Student: The target is a PF13031 family protein from Bacteriovoracales: MTFRQITNVQKDINDNIIGVCNSGNYWSPRRATEVISDIKSGNYDYFVNVNGKKVDVLVKSNGGSEYLTTAPDNYSSNNLDNLPPC

The starting nanobody, numbered sequentially like the target, is: EVQLVESGGGLVQPGGSLRLSCAASGRTFSLAEMGWFRQAPGQEREFVALILLKKGATDYSDSAKGRFTISRDNAKNTVYLQMNSLKPEDTGVYFCAALDEGWDNFEYWGQGTQVTVSS

Folding the sequences together gives this model.
């Protein structure tokens, strides 16, 4: 299992995450749809660093649309939203 | 600990094909991924293709999709890059690379093999 750290995100005009990046890594930048596919296939795990701790990136569904989040439930922060832009 | 040796480069006309080989030796049991990168003169090294050694899943750069195929020989520690429909823009030094399990970037690199696409 290969782990990939996300350090930055790209958002569209509606603040949806459409891409992720980590400058200096061969895979960066990567489209959010490709990251979703990587996670669902089990080919890669993605994480963010929050105060020295790895927080897993999850795929969730809302109304048939899939999206990336670090929030396991509705009461948790999504650490992805707080990352700087690519 | 891991040594990578590329072969199969050469001069080919536009539209031609080449097959690159990368033989891995040493402590290869912990490798998770192998791949190919290329570098044209005056350019940064760029990703071309990778293969996950356990699952056999592959990924390609946009410029390689549809023309290049990465594969491996299960009986040998060898990874191949079949390059079809070659263009002058594909000219460069092609490097084999390998990544240990648990790492997030390629650590082992071969010396490179020259590919030249020219009339």
């Amino acid at each position: 299992m290969t782990f990939r750290q996300i350090t930055n995100v790209q958002k569209d005009i509606n603040d949806n995450i459409i891409g992720v990046c980590n400058s200096g890594n061969y895979w960066s930048p990567r489209r959010a749809t490709e990251v979703i596919s990587d996670i669902k296939s089990g080919n890669y795990d993605y994480f963010v660093n929050v105060n020295g701790k790895k927080v897993d990136v999850l795929v969730k569904s809302n109304g048939g649309s899939e999206y990336l989040t670090t929030a396991p439930d509705n009461y948790s922060s999504n650490n992805l939203d707080n990352l700087p832009p690519c | 600990e891991v040594q990578l040796v590329e072969s199969g480069g050469g001069l080919v006309q536009p539209g031609g094909s080449l097959r690159l080989s990368c033989a891995a030796s040493g402590r290869t049991f912990s490798l998770a991924e192998m791949g190919w990168f290329r570098q044209a003169p005056g350019q940064e090294r760029e990703f071309v293709a990778l293969i996950l050694l356990k699952k056999g899943a592959t990924d390609y750069s946009d410029s390689a999709k549809g023309r290049f195929t990465i594969s491996r020989d299960n009986a040998k520690n060898t990874v191949y890059l079949q390059m079809n429909s070659l263009k002058p823009e594909d000219t460069g030094v092609y490097f084999c690379a390998a990544l240990d399990e648990g790492w997030d970037n390629f650590e082992y690199w071969g010396q490179g093999t020259q590919v030249t696409v020219s009339s």

Tutor: Every structure and effect on binding here is a model's prediction, not a measurement.

Student: Does A57L, in the nanobody's CDR2, bring stronger predicted binding than the starting design?

Tutor: No, predicted binding weakens. Ala57 only grazes the target's Asn43, and with leucine the complex cannot be placed reliably, so contacts offer no explanation. Alanine stays.

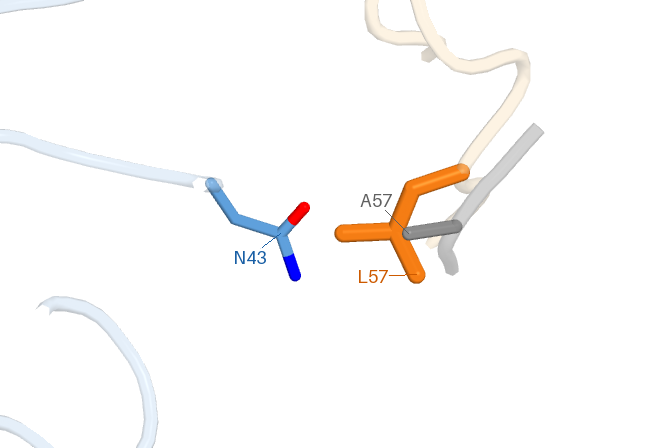
A57L beside target Asn43, with the old side chain gray, the new one orange and target residues blue. In every panel, a dashed line is a polar contact in that particular model; some don't hold up in repeat predictions, and the text doesn't count them.

Student: How does A57Y stack up against the starting design?

Tutor: Ahead of it in predicted binding. Tyr57 rests against the target's Asn43 and Tyr44 and hydrogen bonds to its Arg30. A flat ring tipped with a hydroxyl probably supplies both packing and polar reach that alanine lacks. This becomes the best design so far.

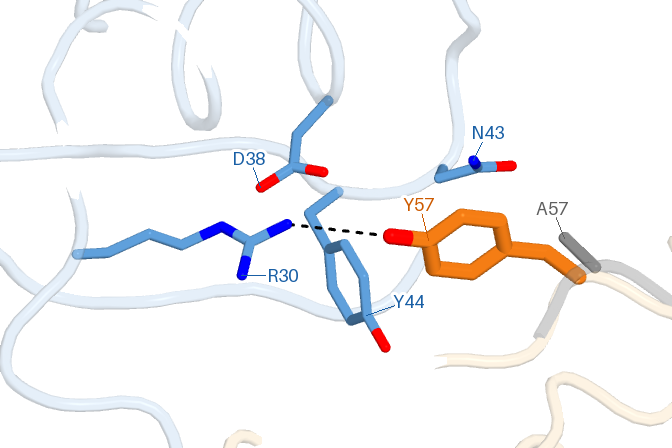
A57Y with target Arg30, Asp38, Asn43 and Tyr44.

Student: Does K55I+Y57L+D104E, spanning CDR2 and CDR3, hold the target more tightly?

Tutor: Seemingly not; its predicted grip loosens greatly, and no dependable pose emerges. Isoleucine cannot repeat Lys55's hydrogen bonds to the backbone of target Ser41 and Gly42, and leucine lacks Tyr57's ring and hydroxyl. The binder's Asp104 makes only faint contact beforehand. Blame cannot be divided, and all three are dropped.

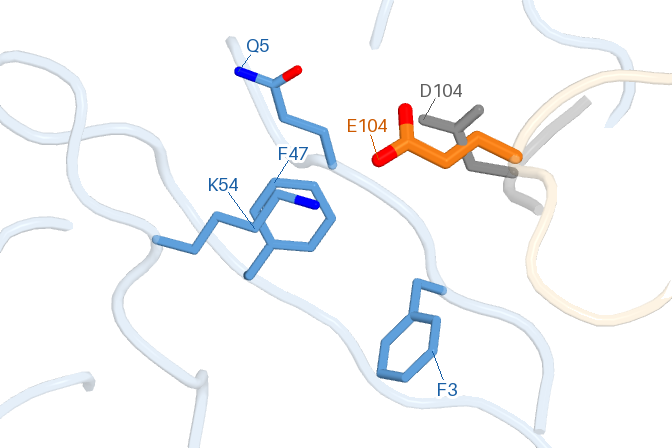
D104E with target Phe3, Gln5, Phe47 and Lys54.

Student: True or false: L50Q+Y57Q+N105T binds less tightly than the best design so far.

Tutor: True, it is predicted to bind far less tightly, and its placement is uncertain. In CDR2, polar glutamines replace both Leu50, which leans on target Tyr26, and the Tyr57 ring. CDR3's Asn105 has little contact to lose in the current model. Reduced packing is a plausible cause, but no change is isolated.

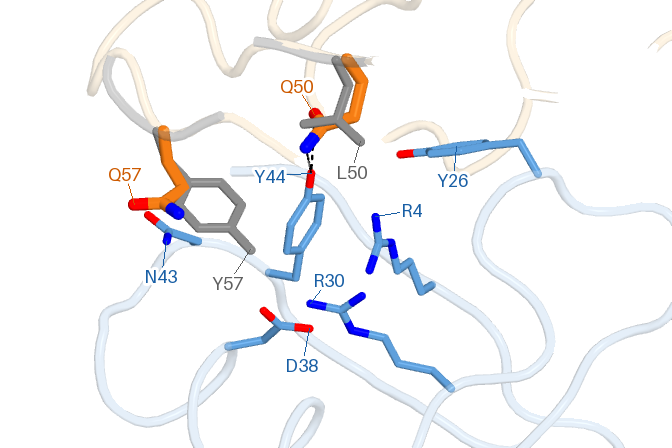
Y57Q and L50Q with target Arg4, Tyr26, Arg30, Asp38, Asn43 and Tyr44.

Student: Is binding enhanced by L50V+K55S+W103I?

Tutor: Yes, the model predicts it is. The smaller Val50 still meets target Tyr26. Ser55 hydrogen bonds to target Asn43, replacing lysine's bonds to the nearby backbone. In CDR3, Ile103 just skims target Thr2 and Phe3, as tryptophan does. Shorter side chains may seat more easily, though none earns individual credit. All three carry forward.

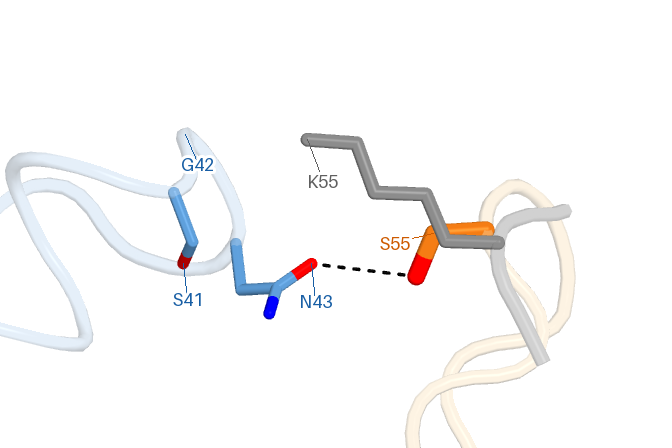
K55S with target Ser41, Gly42 and Asn43.

Student: Does E33L, in CDR1, retain less affinity than the best design so far?

Tutor: Yes, far less predicted affinity. Glu33 hydrogen bonds to the target's Tyr26 and Tyr44, whereas leucine merely brushes its Thr2 and Tyr26. The backbone hydrogen bond between binder Gly102 and target Met1 also goes. New bonds, from binder Tyr57 to target Asp38 and binder Asn105 to the target's Gly24 backbone, do not compensate. A carboxylate linking the tyrosines appears valuable, so glutamate stays.

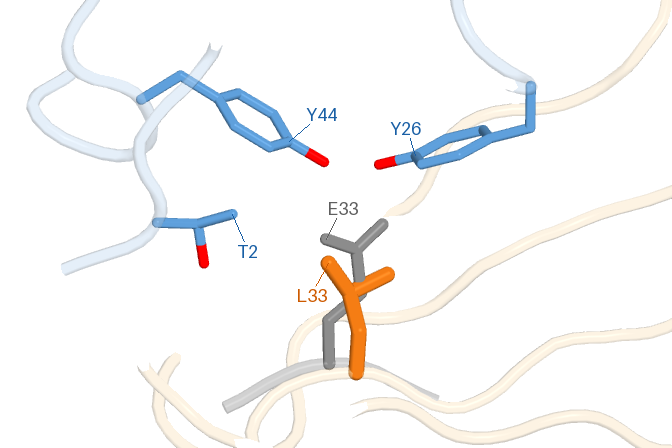
E33L with target Thr2, Tyr26 and Tyr44.

Student: Does D59N, in CDR2, bring about stronger binding?

Tutor: No, computed binding weakens. Asp59 forms a salt bridge with target Arg30, while asparagine finds no lasting partner. The two are similar in shape, which suggests the negative charge is what counts.

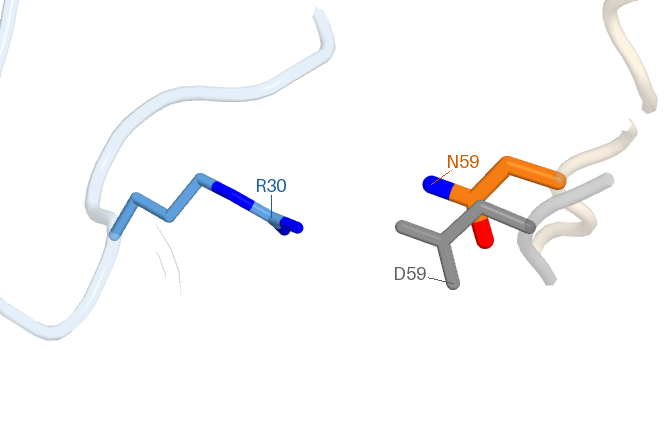
D59N with target Arg30.

Student: How does D59E compare with the best design so far?

Tutor: It is predicted to come out ahead. Glu59 keeps the salt bridge to target Arg30 and adds one to target Arg4, while the binder's Glu33 now packs against target Tyr44. The extra methylene probably lets the charge reach both arginines, outweighing its closeness to the target's negative Asp38. Glu59 is kept.

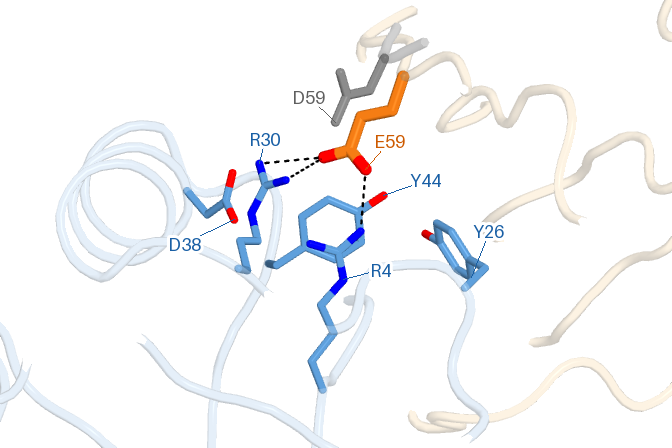
D59E with target Arg4, Tyr26, Arg30, Asp38 and Tyr44.

Student: Does L99M, in CDR3, hold on more tightly?

Tutor: Seemingly not; its modelled grip stays similar. Leucine and methionine each just graze target Thr2, so exchanging these hydrophobic side chains alters little at the interface. Leucine stays.

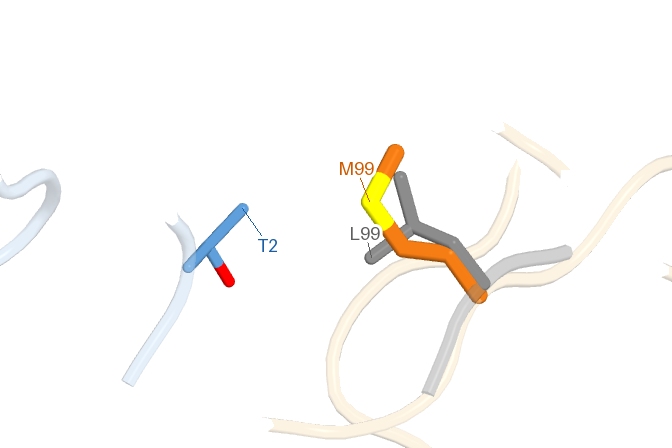
L99M with target Thr2.

Student: True or false: L52F, in CDR2, binds less tightly than the best design so far.

Tutor: True, far less tightly by prediction. Leu52 nestles against target Asn43 and Tyr44, but phenylalanine yields no trustworthy pose. This spot may be sensitive to shape, with a rigid ring fitting poorly, although no specific clash can be identified.

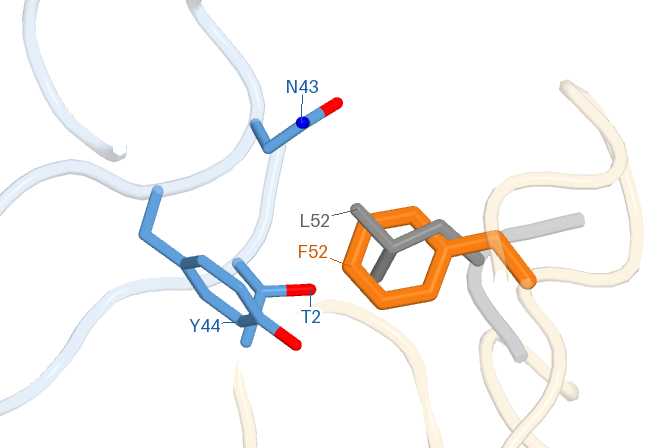
L52F with target Thr2, Asn43 and Tyr44.

Student: Is binding enhanced by E33S+Y57H+D104R, which alters every CDR?

Tutor: No, it is predicted to be greatly diminished. Ser33 loses glutamate's hold on target Tyr26 and Tyr44. His57 still lies against target Asn43 and Tyr44, and hydrogen bonds to Asn43 instead of Arg30. Asp104 by now rests on the target's Phe3 and Phe47, and arginine keeps only Phe47. The binder's Glu59 gains contact with target Tyr44, but its Gly102 releases target Met1. The result echoes E33L, though any of these changes could contribute.

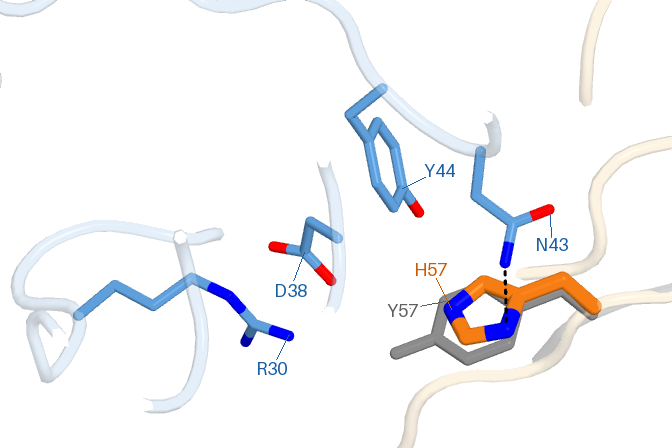
Y57H with target Arg30, Asp38, Asn43 and Tyr44.

Student: Does L52P retain less affinity than the best design so far?

Tutor: Yes, much less in the prediction. Proline keeps contact with target Tyr44 but not Asn43. Farther off, binder Gly102 loses target Met1 and binder Asp104 leaves target Phe3. Binder Glu33 gains packing on target Thr2 and binder Glu59 moves clear of target Asp38, without rescuing it. Proline's short, constrained ring may shift how the nanobody sits, again suggesting that leucine's shape matters.

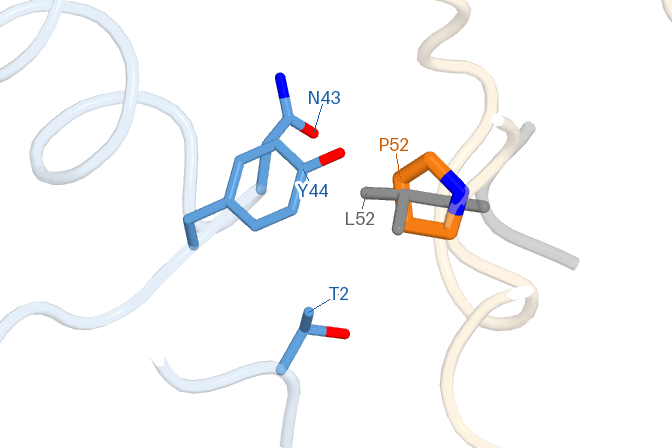
L52P with target Thr2, Asn43 and Tyr44.

Student: Does V50P+G102D+D104G bring about stronger binding?

Tutor: No, predicted binding weakens sharply. Pro50 still meets target Tyr26. In CDR3, however, Asp102 loses glycine's backbone bond to target Met1, and Gly104 has no side chain to lay on target Phe3 and Phe47. Binder Glu33 also stops packing on target Tyr44, and binder Glu59 loses target Arg4. Moving the flexible glycine could reshape the loop, but proline may share the blame.

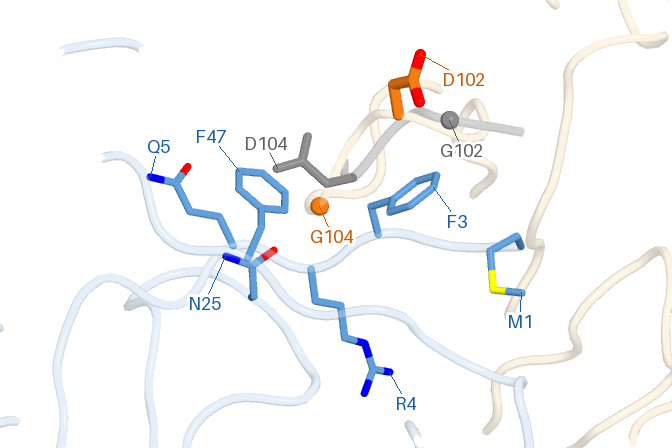
D104G and G102D with target Met1, Phe3, Arg4, Gln5, Asn25 and Phe47.

Student: How does A32I+G102F+F106I stack up against the best design so far?

Tutor: Far behind in predicted binding. CDR1's Ile32, like alanine, hardly reaches target Thr2. In CDR3, Phe102 loses the bond to target Met1 and Ile106 loses phenylalanine's packing on target Tyr26, with neither finding a stable replacement. Binder Glu33 also lets go of target Tyr44, and binder Asp104 of target Phe3. The loop may need its glycine, its aromatic ring or both.

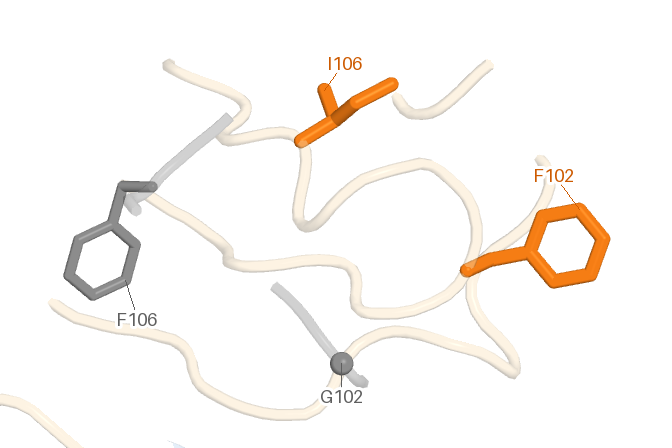
G102F and F106I, with the old binder laid onto the new pose and no target residue close enough to draw.

Student: Does L52W+S55H+E59R, all in CDR2, hold the target more tightly?

Tutor: Seemingly not; its computed grip is far looser, and the model cannot settle on a pose. Large rings replace Leu52 and Ser55, both neighbors of target Asn43, and a positive charge replaces the partner of target Arg4 and Arg30. Crowding and repulsion are both plausible, but cannot be separated.

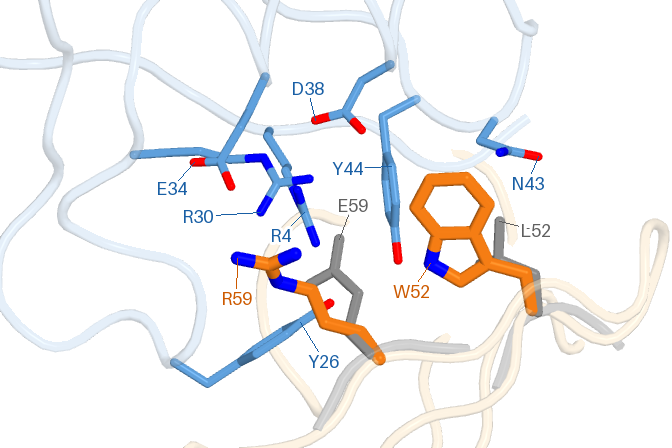
E59R and L52W laid onto the earlier design's pose, with target Arg4, Tyr26, Arg30, Glu34, Asp38, Asn43 and Tyr44.

Student: True or false: V50M+S55L+E59I binds less tightly than the best design so far.

Tutor: True, predicted binding is far weaker, with no convincing pose. Methionine is longer than the valine beside target Tyr26, leucine lacks serine's hydroxyl for target Asn43, and isoleucine cannot form salt bridges. Losing the charge at 59 fits the D59N result, though the other changes may matter too.

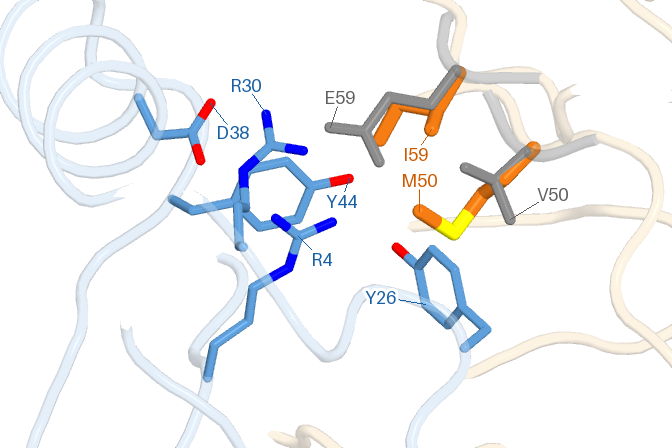
E59I and V50M laid onto the earlier design's pose, with target Arg4, Tyr26, Arg30, Asp38 and Tyr44.

Student: Is binding enhanced by V50L+Y57P+E59D?

Tutor: No, it is greatly diminished in the model, and the pose is unresolved. Leu50 and Asp59 restore starting residues, giving up the glutamate that reaches target Arg4. Pro57 removes the ring and hydroxyl that engage target Asn43, Tyr44 and Arg30, and constrains the backbone. Proline is a natural suspect, but is not tested alone.

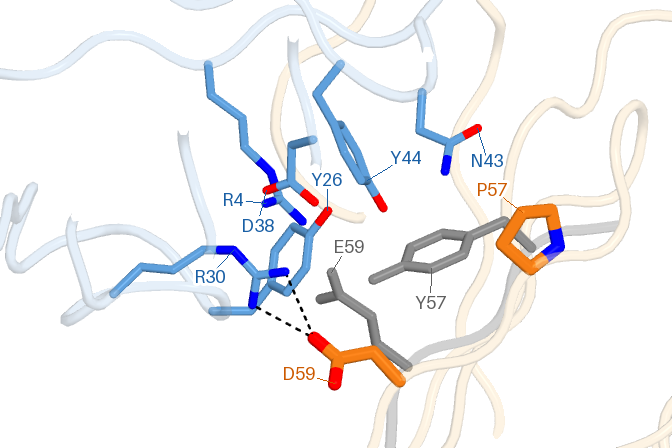
E59D and Y57P with target Arg4, Tyr26, Arg30, Asp38, Asn43 and Tyr44.

Student: Does I103V, in CDR3, retain less affinity than the best design so far?

Tutor: No, it is predicted to retain about the same. Isoleucine skims target Thr2 and Phe3, and valine only Phe3. Such light contact probably contributes little, and isoleucine stays.

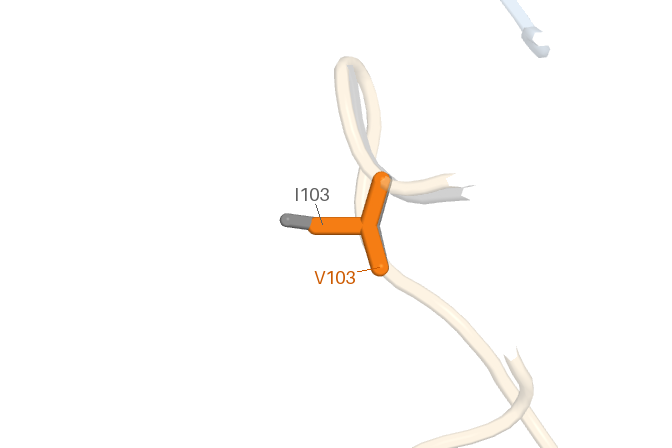
I103V, with no target residue close enough to draw.

Student: Which candidate is best overall?

Tutor: The one carrying L50V+K55S+A57Y+D59E+W103I. It is predicted to bind far better than the starting design, with moderate confidence in its interface.

Its sequence is: EVQLVESGGGLVQPGGSLRLSCAASGRTFSLAEMGWFRQAPGQEREFVAVILLKSGYTEYSDSAKGRFTISRDNAKNTVYLQMNSLKPEDTGVYFCAALDEGIDNFEYWGQGTQVTVSS

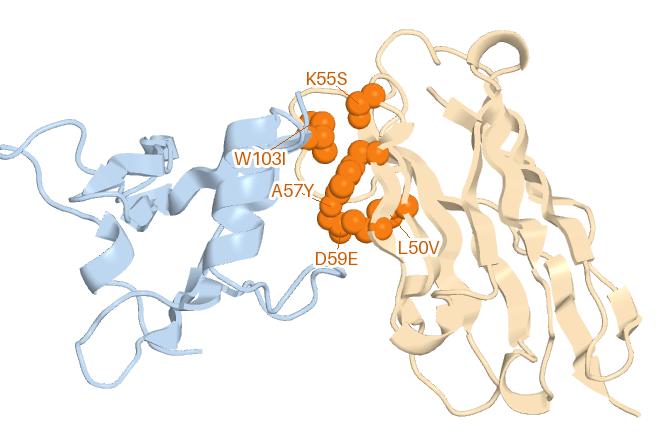
The whole final complex, with the target pale blue, the binder pale orange and side chains that differ from the start as orange spheres.

Student: What does this target want from a binder?

Tutor: The predictions favor close packing around its Tyr26 and Tyr44, secured by well-placed polar groups. The binder's Glu33 hydrogen bonds to both tyrosines. Its Val50, Phe106 and framework Phe37 and Phe47 gather around target Tyr26, while its Leu52 and Tyr57 cover target Asn43 and Tyr44. Tyr57 also offers a hydroxyl to target Arg30, and binder position 59 does best with an acid long enough to reach target Arg4 as well.

Those preferences have single-change support at binder positions 33, 52, 57 and 59. The case for Val50, Ser55, Gly102, Asp104 and Phe106 rests on combined changes and modelled contacts, including Ser55 with target Asn43, Gly102 with the target's Met1 backbone, and Asp104 with its Phe3 and Phe47. Binder positions 99 and 103 tolerate the conservative swaps tried.

The predictions argue against removing the acids at 33 or 59, putting phenylalanine or proline at 52, or giving up tyrosine at 57. Hydrophobic bulk that displaces a polar partner is best avoided.